The target was the transcription antitermination protein NusB from Rhodospirillales.

Target sequence: MTVNPSVARRSAARLVAVQVLYQMEMTATSAEQALVDDRDRRSEAKRGPIAEPDSSLLGRIVRGVSADTKPLDLRIGDALSGDWTVERLEAVLRAILRAGAWELEARPQTPARVCISEWVDVAHAFYSGPEPGLVNAVLDRLGQAIRPGEMGRGN

Starting minibinder sequence: MKTQEELLEEIVEVLDSVEPENLEEKLEEAAALIKEARRRSRNSFLMIAVVPDPEDPDMAYAYFLVLVRDPGGGKSIRYFQFRLEKDKARRLR

Computed backbone of the complex, before any changes:
């Protein structure tokens, strides 16, 4: 069973993007410095190698989220239910939602359901609780708002 | 009793000491420390991701991000990644 190499590199880029966005928030590091730090860490840590992330997608996610964080947070906040606010989310979960919302808007070439599934898979990497379900629900609502024709016709 | 910061530094020391011949032993030691760190705080100072290996269903990758204090007083993230059996990797999360 072999995954398409470019698909694997894009999935790796999404996972790494969350790590970079988390670093940026937790250490107040700029997007450019955090990307450099990530590249340096990965080149130095040769133990247990993984698929090399698609560097173009990684860079686009990190820079795109960084440039549009406030608008993304407003959209996410509108899609959260009940008492939840973006500020109350755990930092990794916030990063996943920001990146997923960004990709739904910025990359129409990726079908919405594929985009959402990929970010839910990233959530499953970090969480064993209800968080992947929350990611699915929020991104589905955003997908319906951003891409209504596409979301209304599929599984 | 160790502080949360001291516990995170100990986790980093264990992860940094991992070699091919002691990987499972060291990661089990780290798992015990991780459980303790999470019991003390629900914050995001320690994040672990586990991703199934798409080419081998029995294997997974484990990624660790540990927030520690720089010598200069700031914060930095220590990053580790390992490939190991899926069930063992899942126990780390």
């Amino acid at each position: 069973m072999t995954v398409n190499p470019s698909v694997a590199r894009r999935s790796a880029a999404r996972l790494v993007a969350v790590q970079v966005l988390y670093q940026m928030e937790m250490t107040a590091t700029s997007a450019e410095q955090a990307l450099v730090d990530d590249r340096d860490r990965r080149s130095e840590a040769k133990r247990g190698p993984i698929a090399e992330p698609d560097s173009s997608l990684l860079g686009r996610i990190v820079r795109g989220v960084s440039a549009d964080t406030k608008p993304l947070d407003l959209r996410i906040g509108d899609a959260l239910s009940g008492d939840w606010t973006v500020e109350r989310l755990e930092a990794v979960l916030r990063a996943i939602l920001r990146a997923g919302a960004w990709e739904l808007e910025a990359r129409p070439q990726t079908p919405a359901r594929v985009c959402i599934s990929e970010w839910v898979d990233v959530a499953h990497a970090f969480y064993s609780g209800p968080e992947p379900g929350l990611v699915n629900a929020v991104l589905d609502r955003l997908g319906q708002a951003i891409r209504p024709g596409e979301m209304g016709r599929g599984n | 009793m160790k502080t949360q910061e001291e516990l995170l530094e100990e986790i980093v020391e264990v992860l940094d000491s991992v070699e091919p011949e002691n990987l499972e032993e060291k990661l089990e030691e780290a798992a015990a420390l991780i459980k303790e760190a999470r019991r003390r705080s629900r914050n995001s100072f320690l994040m672990i991701a586990v991703v199934p290996d798409p080419e081998d269903p029995d294997m997974a990758y484990a990624y660790f991000l540990v927030l520690v204090r720089d010598p200069g007083g700031g914060k930095s993230i220590r990053y580790f990644q390992f490939r190991l059996e899926k069930d063992k990797a899942r126990r780390l999360r």

All structures and binding outcomes described here were computed predictions, and none was measured experimentally.

The first variant carried R93L, at the binder's C-terminus, and ranked better than the starting design. The arginine had rested against target F126 and hydrogen-bonded to the backbone of target H124. Leucine kept the F126 contact, while binder R90 took over the hydrogen bond. The gain may have come from placing a nonpolar side chain beside an aromatic ring without leaving the backbone unpartnered. This variant became the incumbent, the best design so far and the basis for further mutation.

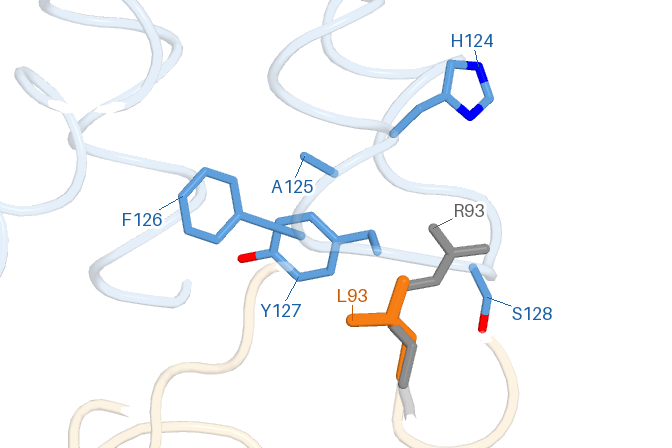
R93L is shown near target H124, F126 and Y127, with the old side chain gray, the new one orange and target residues blue. Throughout, dashed lines are the polar contacts of just the one model drawn; the text goes by what most predictions agree on, which may be fewer bonds.

Combining F45W, in a binder loop, with I48L, in the first strand, lowered predicted affinity. Tryptophan lay against target M26, as phenylalanine had, and added a hydrogen bond from its backbone to target Y22. Binder R42 also gained contact with target R88, while residue 48 only grazed target A125 and F126 in either form. The added contacts did not explain the decline, and the pair was discarded.

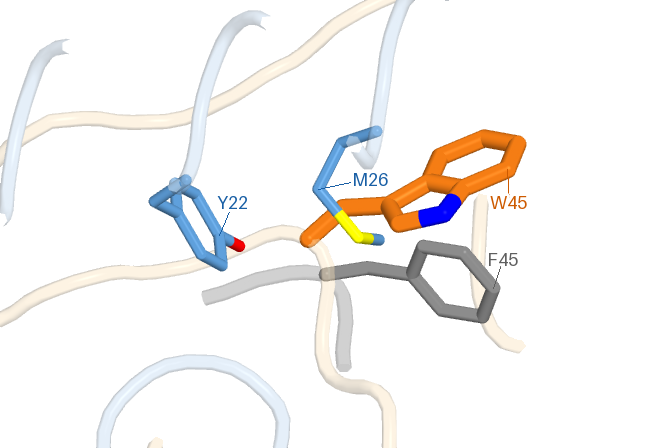
F45W is shown beside target Y22 and M26.

V50I in the first strand and E55K in the following loop together left the ranking about where it was. Residue 50 kept its backbone-to-backbone hydrogen bond with target A125. Neither glutamate nor lysine at position 55 had a consistent partner on the target, which may be why a charge reversal was tolerated. The incumbent stayed.

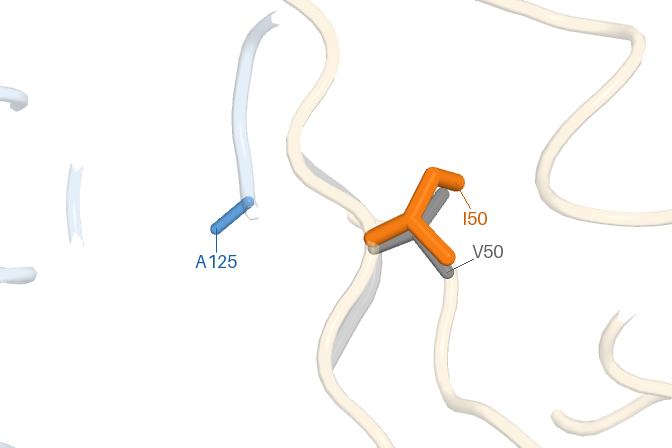
V50I, from the variant with E55K, is shown beside target A125.

Tested alone, V50I was predicted to be harmless but offered no advantage, and it was not kept. The bond to target A125 again persisted. Such a bond uses only main-chain atoms, and valine and isoleucine are both β-branched residues well suited to strands, so either could plausibly support it.

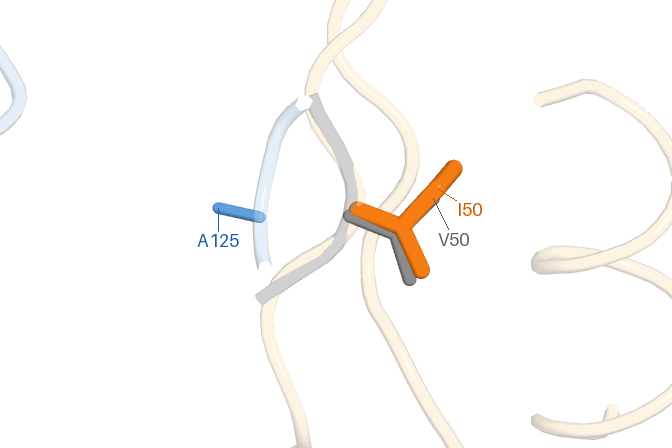
The single mutation V50I is shown with target A125.

L67M, in the binder's second strand, made little difference to predicted affinity. Leucine had touched target M26, whereas the more flexible methionine met the neighboring T27 on the same helix. One contact had apparently been traded for another of similar worth, and the incumbent kept its leucine.

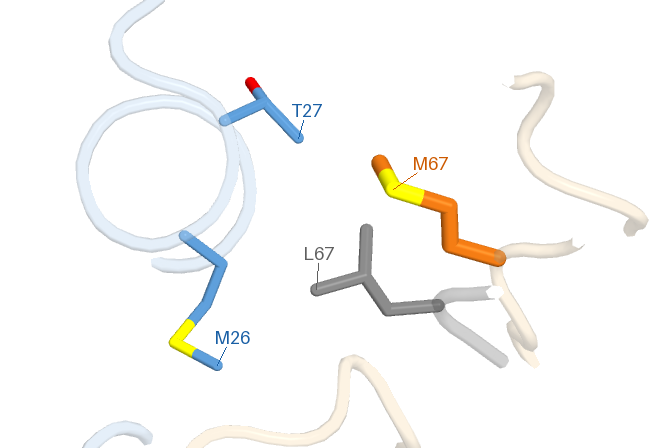
L67M is shown alongside target M26 and T27.

The variant carrying only I48L ranked worse than the incumbent and was rejected. Both side chains made only marginal contact with target A125 and F126, so the interface offered no clear explanation. Isoleucine's greater preference for strands, or its fit within the binder, may have mattered. The result also showed that I48L could have accounted for the earlier decline with F45W, leaving the tryptophan's own effect unresolved.

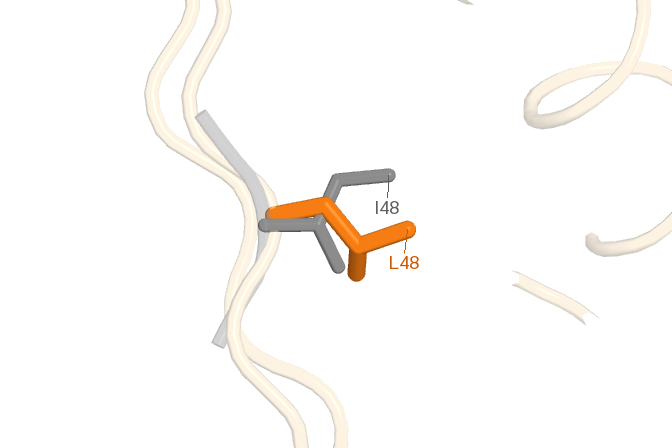
I48L is shown with no target residue close enough to be drawn.

The loop mutation N43H and the second-strand mutation Y63T were jointly predicted to be neutral. Residue 43 moved from skimming target E90 and A91 to skimming M26. The small threonine lost the tyrosine's contact with target P49 and scarcely reached Q19, but binder Y61 and I77 gained contacts with target I50 and R41, respectively. These may have compensated for the missing ring. Neither mutation was carried forward.

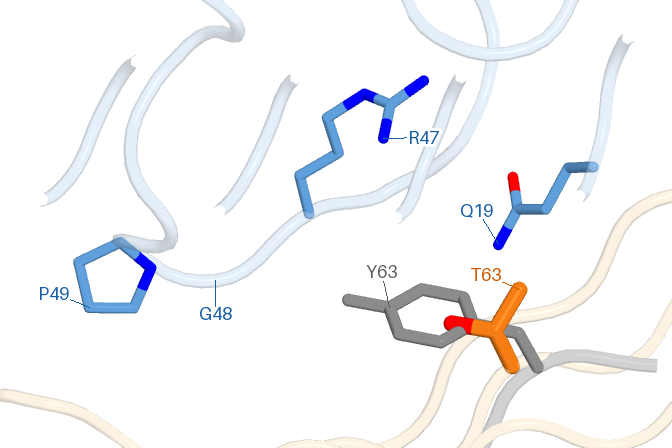
Y63T is shown with target Q19, R47, G48 and P49.

With Y79W in the third strand, the design ranked about level with the incumbent. Tryptophan preserved the tyrosine's contact with target R41 and extended to target A45. Either aromatic ring can lie along an arginine side chain, and the additional surface seemed to contribute little, so tyrosine remained.

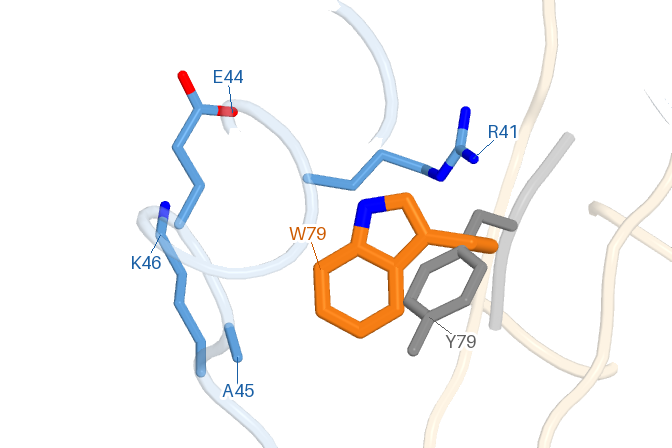
Y79W is shown near target R41, E44, A45 and K46.

Predicted affinity hardly moved when R42Y, in a binder loop, was paired with Y61W, in the second strand. The arginine had formed a salt bridge with target E90, which the uncharged tyrosine only brushed. At position 61, a faint contact with target G48 gave way to firmer packing against R47. A loss and a gain might have cancelled, or both might have been small. The incumbent was unchanged.

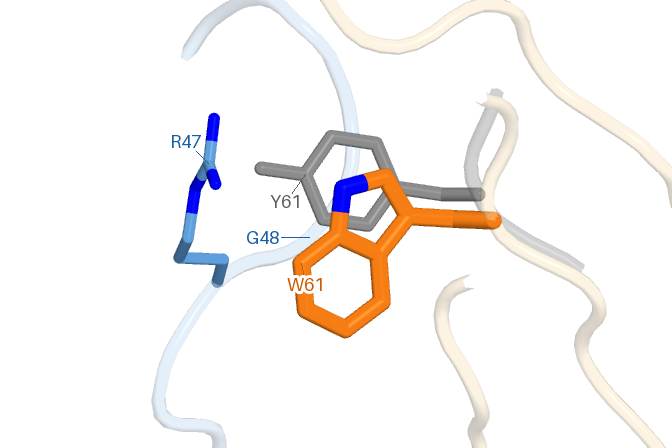
Y61W is shown next to target R47 and G48.

A49L in the first strand and I77V in the third were together expected to reduce affinity. Residue 49 still met target F126, while the shortened residue 77 left target Q23 and T27 and touched R41 instead. Leucine may have crowded a site suited to alanine, or valine may have covered the target helix less well. The two effects could not be separated, and both mutations were dropped.

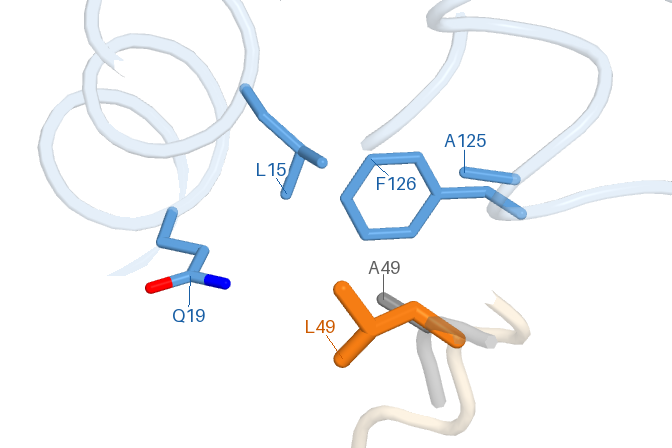
A49L is shown among target L15, Q19, A125 and F126.

The combination of V51F, in the first strand, and P54D, in the loop beyond it, was predicted to be harmful. Phenylalanine retained the valine's contact with target I50 and added L15 and A125, while residue 54 had no stable target contact before or after. Elsewhere, binder F45 gained target Y22 and Q23, and binder I77 lost target T27. Strain from the larger ring or the loss of proline's rigidity could have outweighed the broader contact. The incumbent stood.

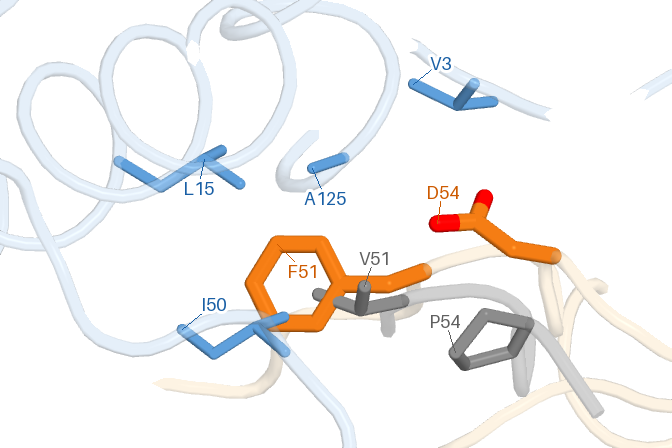
V51F and P54D are shown with target V3, L15, I50 and A125.

Q81H, in the third strand, ranked much like the incumbent and was not adopted. Histidine, which like glutamine can donate a hydrogen bond, maintained the bond to the backbone of target R47. It also settled against target G48, and binder Y63 gained a bond to the backbone of target I50, but these additions brought no evident benefit.

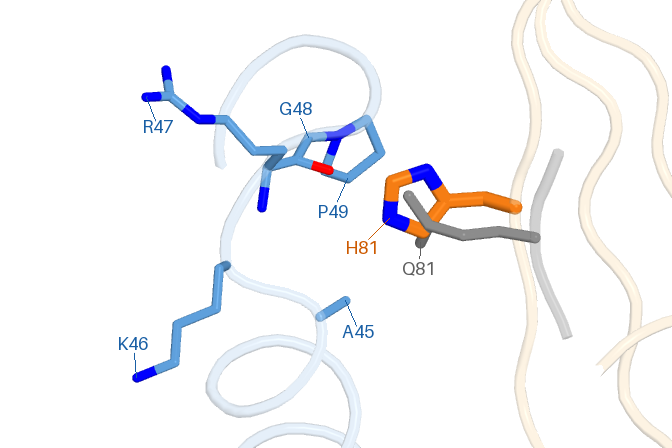
Q81H is shown beside target residues A45 through P49.

Y63M was expected neither to enhance nor to reduce affinity. From the second strand, methionine reached target P49 just as tyrosine had, suggesting that this contact did not require an aromatic ring. That agreed with the earlier tolerance of the variant containing threonine here. The incumbent again remained in place.

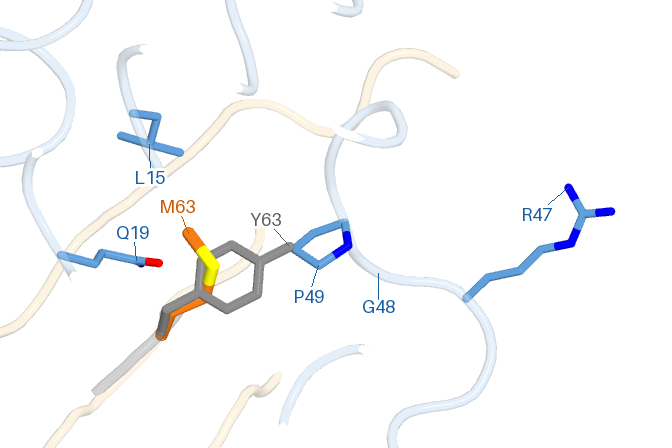
Y63M is shown near target L15, Q19 and P49.

The third-strand mutation I77F left predicted affinity essentially unchanged. Phenylalanine kept the isoleucine's contacts with target Q23 and T27 and spread onto Y22 and M26. This face of the target helix appeared to have room for a larger hydrophobic group without rewarding it, and isoleucine was retained.

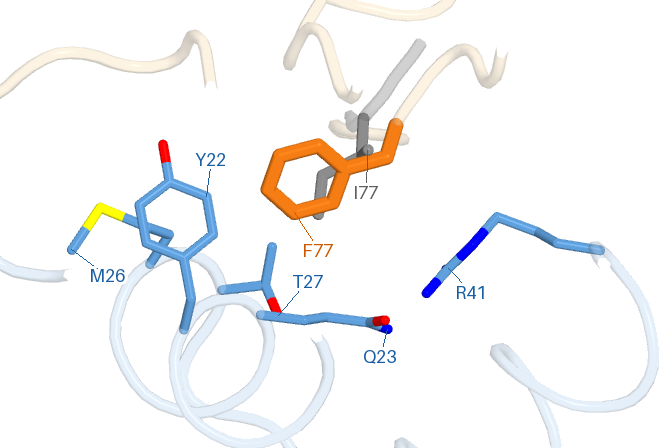
I77F is shown with target Y22, Q23, M26, T27 and R41.

A variant combining L46A in the first strand with Y63Q in the second had higher predicted affinity than the incumbent. Alanine preserved the hydrogen bond from the backbone of residue 46 to target Y22. Glutamine gave up the contact with target P49 and hydrogen-bonded to Q19, a natural pairing because each amide can both donate and accept. Binder R42 also came to lie against target R88 and bonded to the backbones of R88 and A91. The new polar pairing, a loop resettling near the smaller alanine, or both could have been responsible. Both mutations entered the incumbent, joining R93L.

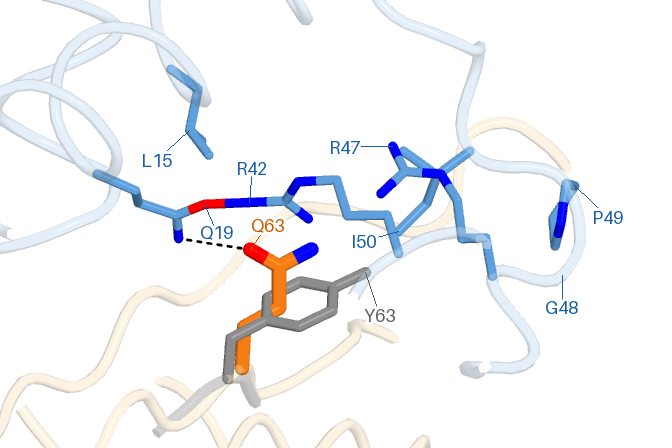
Y63Q is shown among target residues including L15, Q19, P49 and I50.

When Q63F in the second strand was paired with L93Y at the C-terminus, the design ranked far worse. Phenylalanine returned to target P49 but could not form the bond to Q19. Tyrosine bonded to the backbone of target H124 and touched Y127 and S128, giving up the leucine's contact with F126. Binder R42 also lost its backbone bond to target A91, and binder P54 and E55 parted from target P49. Such scattered losses suggested a shift in how the binder sat, although neither mutation could be blamed individually. The pair was rejected.

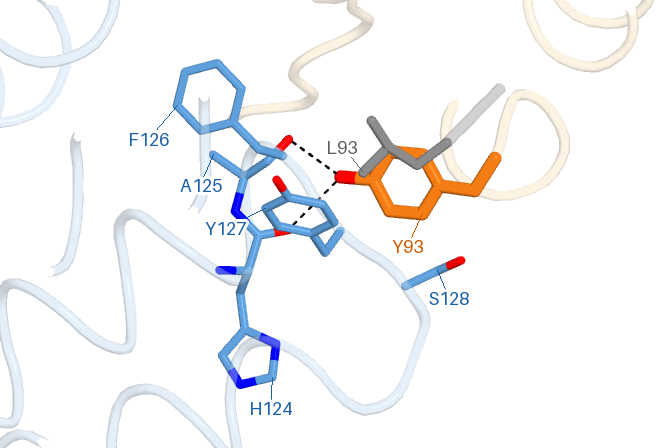
L93Y is shown beside target residues H124 through S128.

F45G, in the loop before the first strand, was predicted to be helpful. Removing the ring sacrificed its contact with target M26, but the glycine backbone hydrogen-bonded to target Y22, while binder S44 lost its own bond to that residue. Binder R38 gained a hydrogen bond to target Y127, and binder L67 lost contact with target T27. Tryptophan at position 45 had also allowed a backbone bond to Y22, so that bond was not special to glycine, whose small size and conformational freedom may instead have let the loop sit more comfortably. This variant became the incumbent.

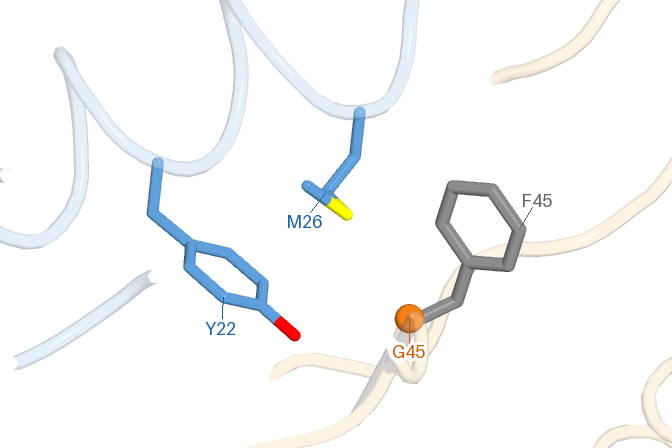
F45G is shown with target Y22 and M26.

In the same loop, S44F produced no appreciable change in ranking. Serine had been left with only a glancing contact to target Y22, and phenylalanine restored a hydrogen bond to it through the backbone. Binder I77 gained contact with target R41, while binder N43 lost contact with target M26. The ring itself found no evident partner, and the mutation was not kept.

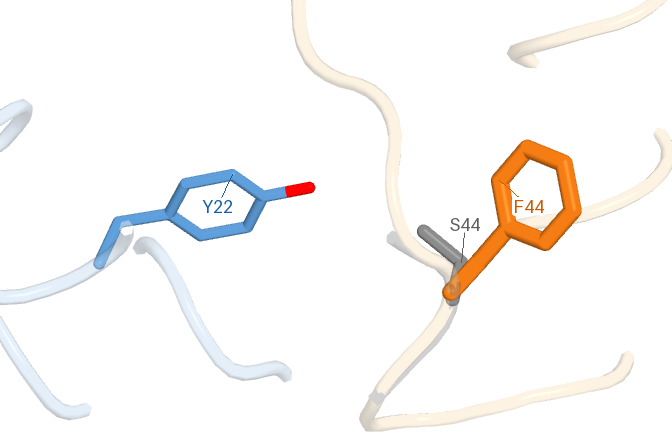
S44F is shown next to target Y22.

The best design overall therefore carried F45G, L46A, Y63Q and R93L. It ranked far better than the starting design, and its interface was predicted with confidence.

Final sequence: MKTQEELLEEIVEVLDSVEPENLEEKLEEAAALIKEARRRSRNSGAMIAVVPDPEDPDMAYAQFLVLVRDPGGGKSIRYFQFRLEKDKARRLL

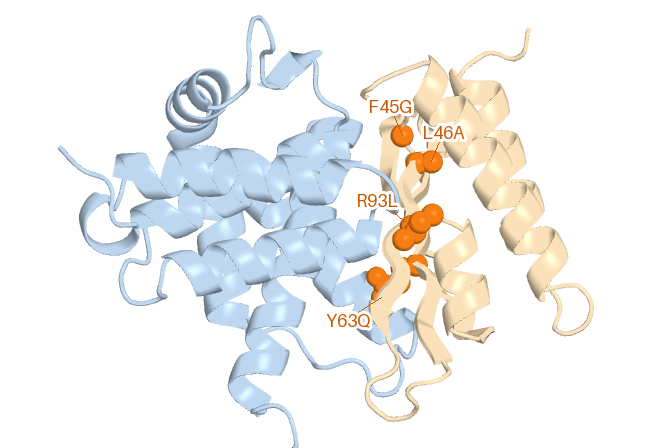
The final complex is shown with the target pale blue, the binder pale orange and the side chains that differ from the start as orange spheres.

Taken together, the predictions favored a binder that offered NusB backbone hydrogen bonds flanked by modestly sized nonpolar side chains. The backbone of binder G45 and A46 engaged target Y22, while binder V50 and R42 paired with the backbones of target A125 and A91, respectively. Binder M47, A49 and L93 gathered around target F126, with leucine preferred to arginine at position 93. Binder V51, P54 and Y61 covered the target loop at P49 and I50, L67 and I77 lay along the target helix bearing Q23, M26 and T27, and an aromatic residue at position 79 met target R41.

Polar side chains served where they had specific partners. In the favored design, binder Q63 bonded to target Q19, R38 to target E90 and Y127, and N43 to target R94, while binder Q81 and R90 reached the target backbone at R47 and H124. The predictions preferred glycine to phenylalanine at position 45, and supported alanine at 46 and glutamine at 63 as a pair. They argued against I48L, against the combinations A49L with I77V and V51F with P54D, and most strongly against Q63F with L93Y. Larger aromatic residues at binder positions 44, 77 and 79 were tolerated, but the extra bulk did not raise predicted affinity.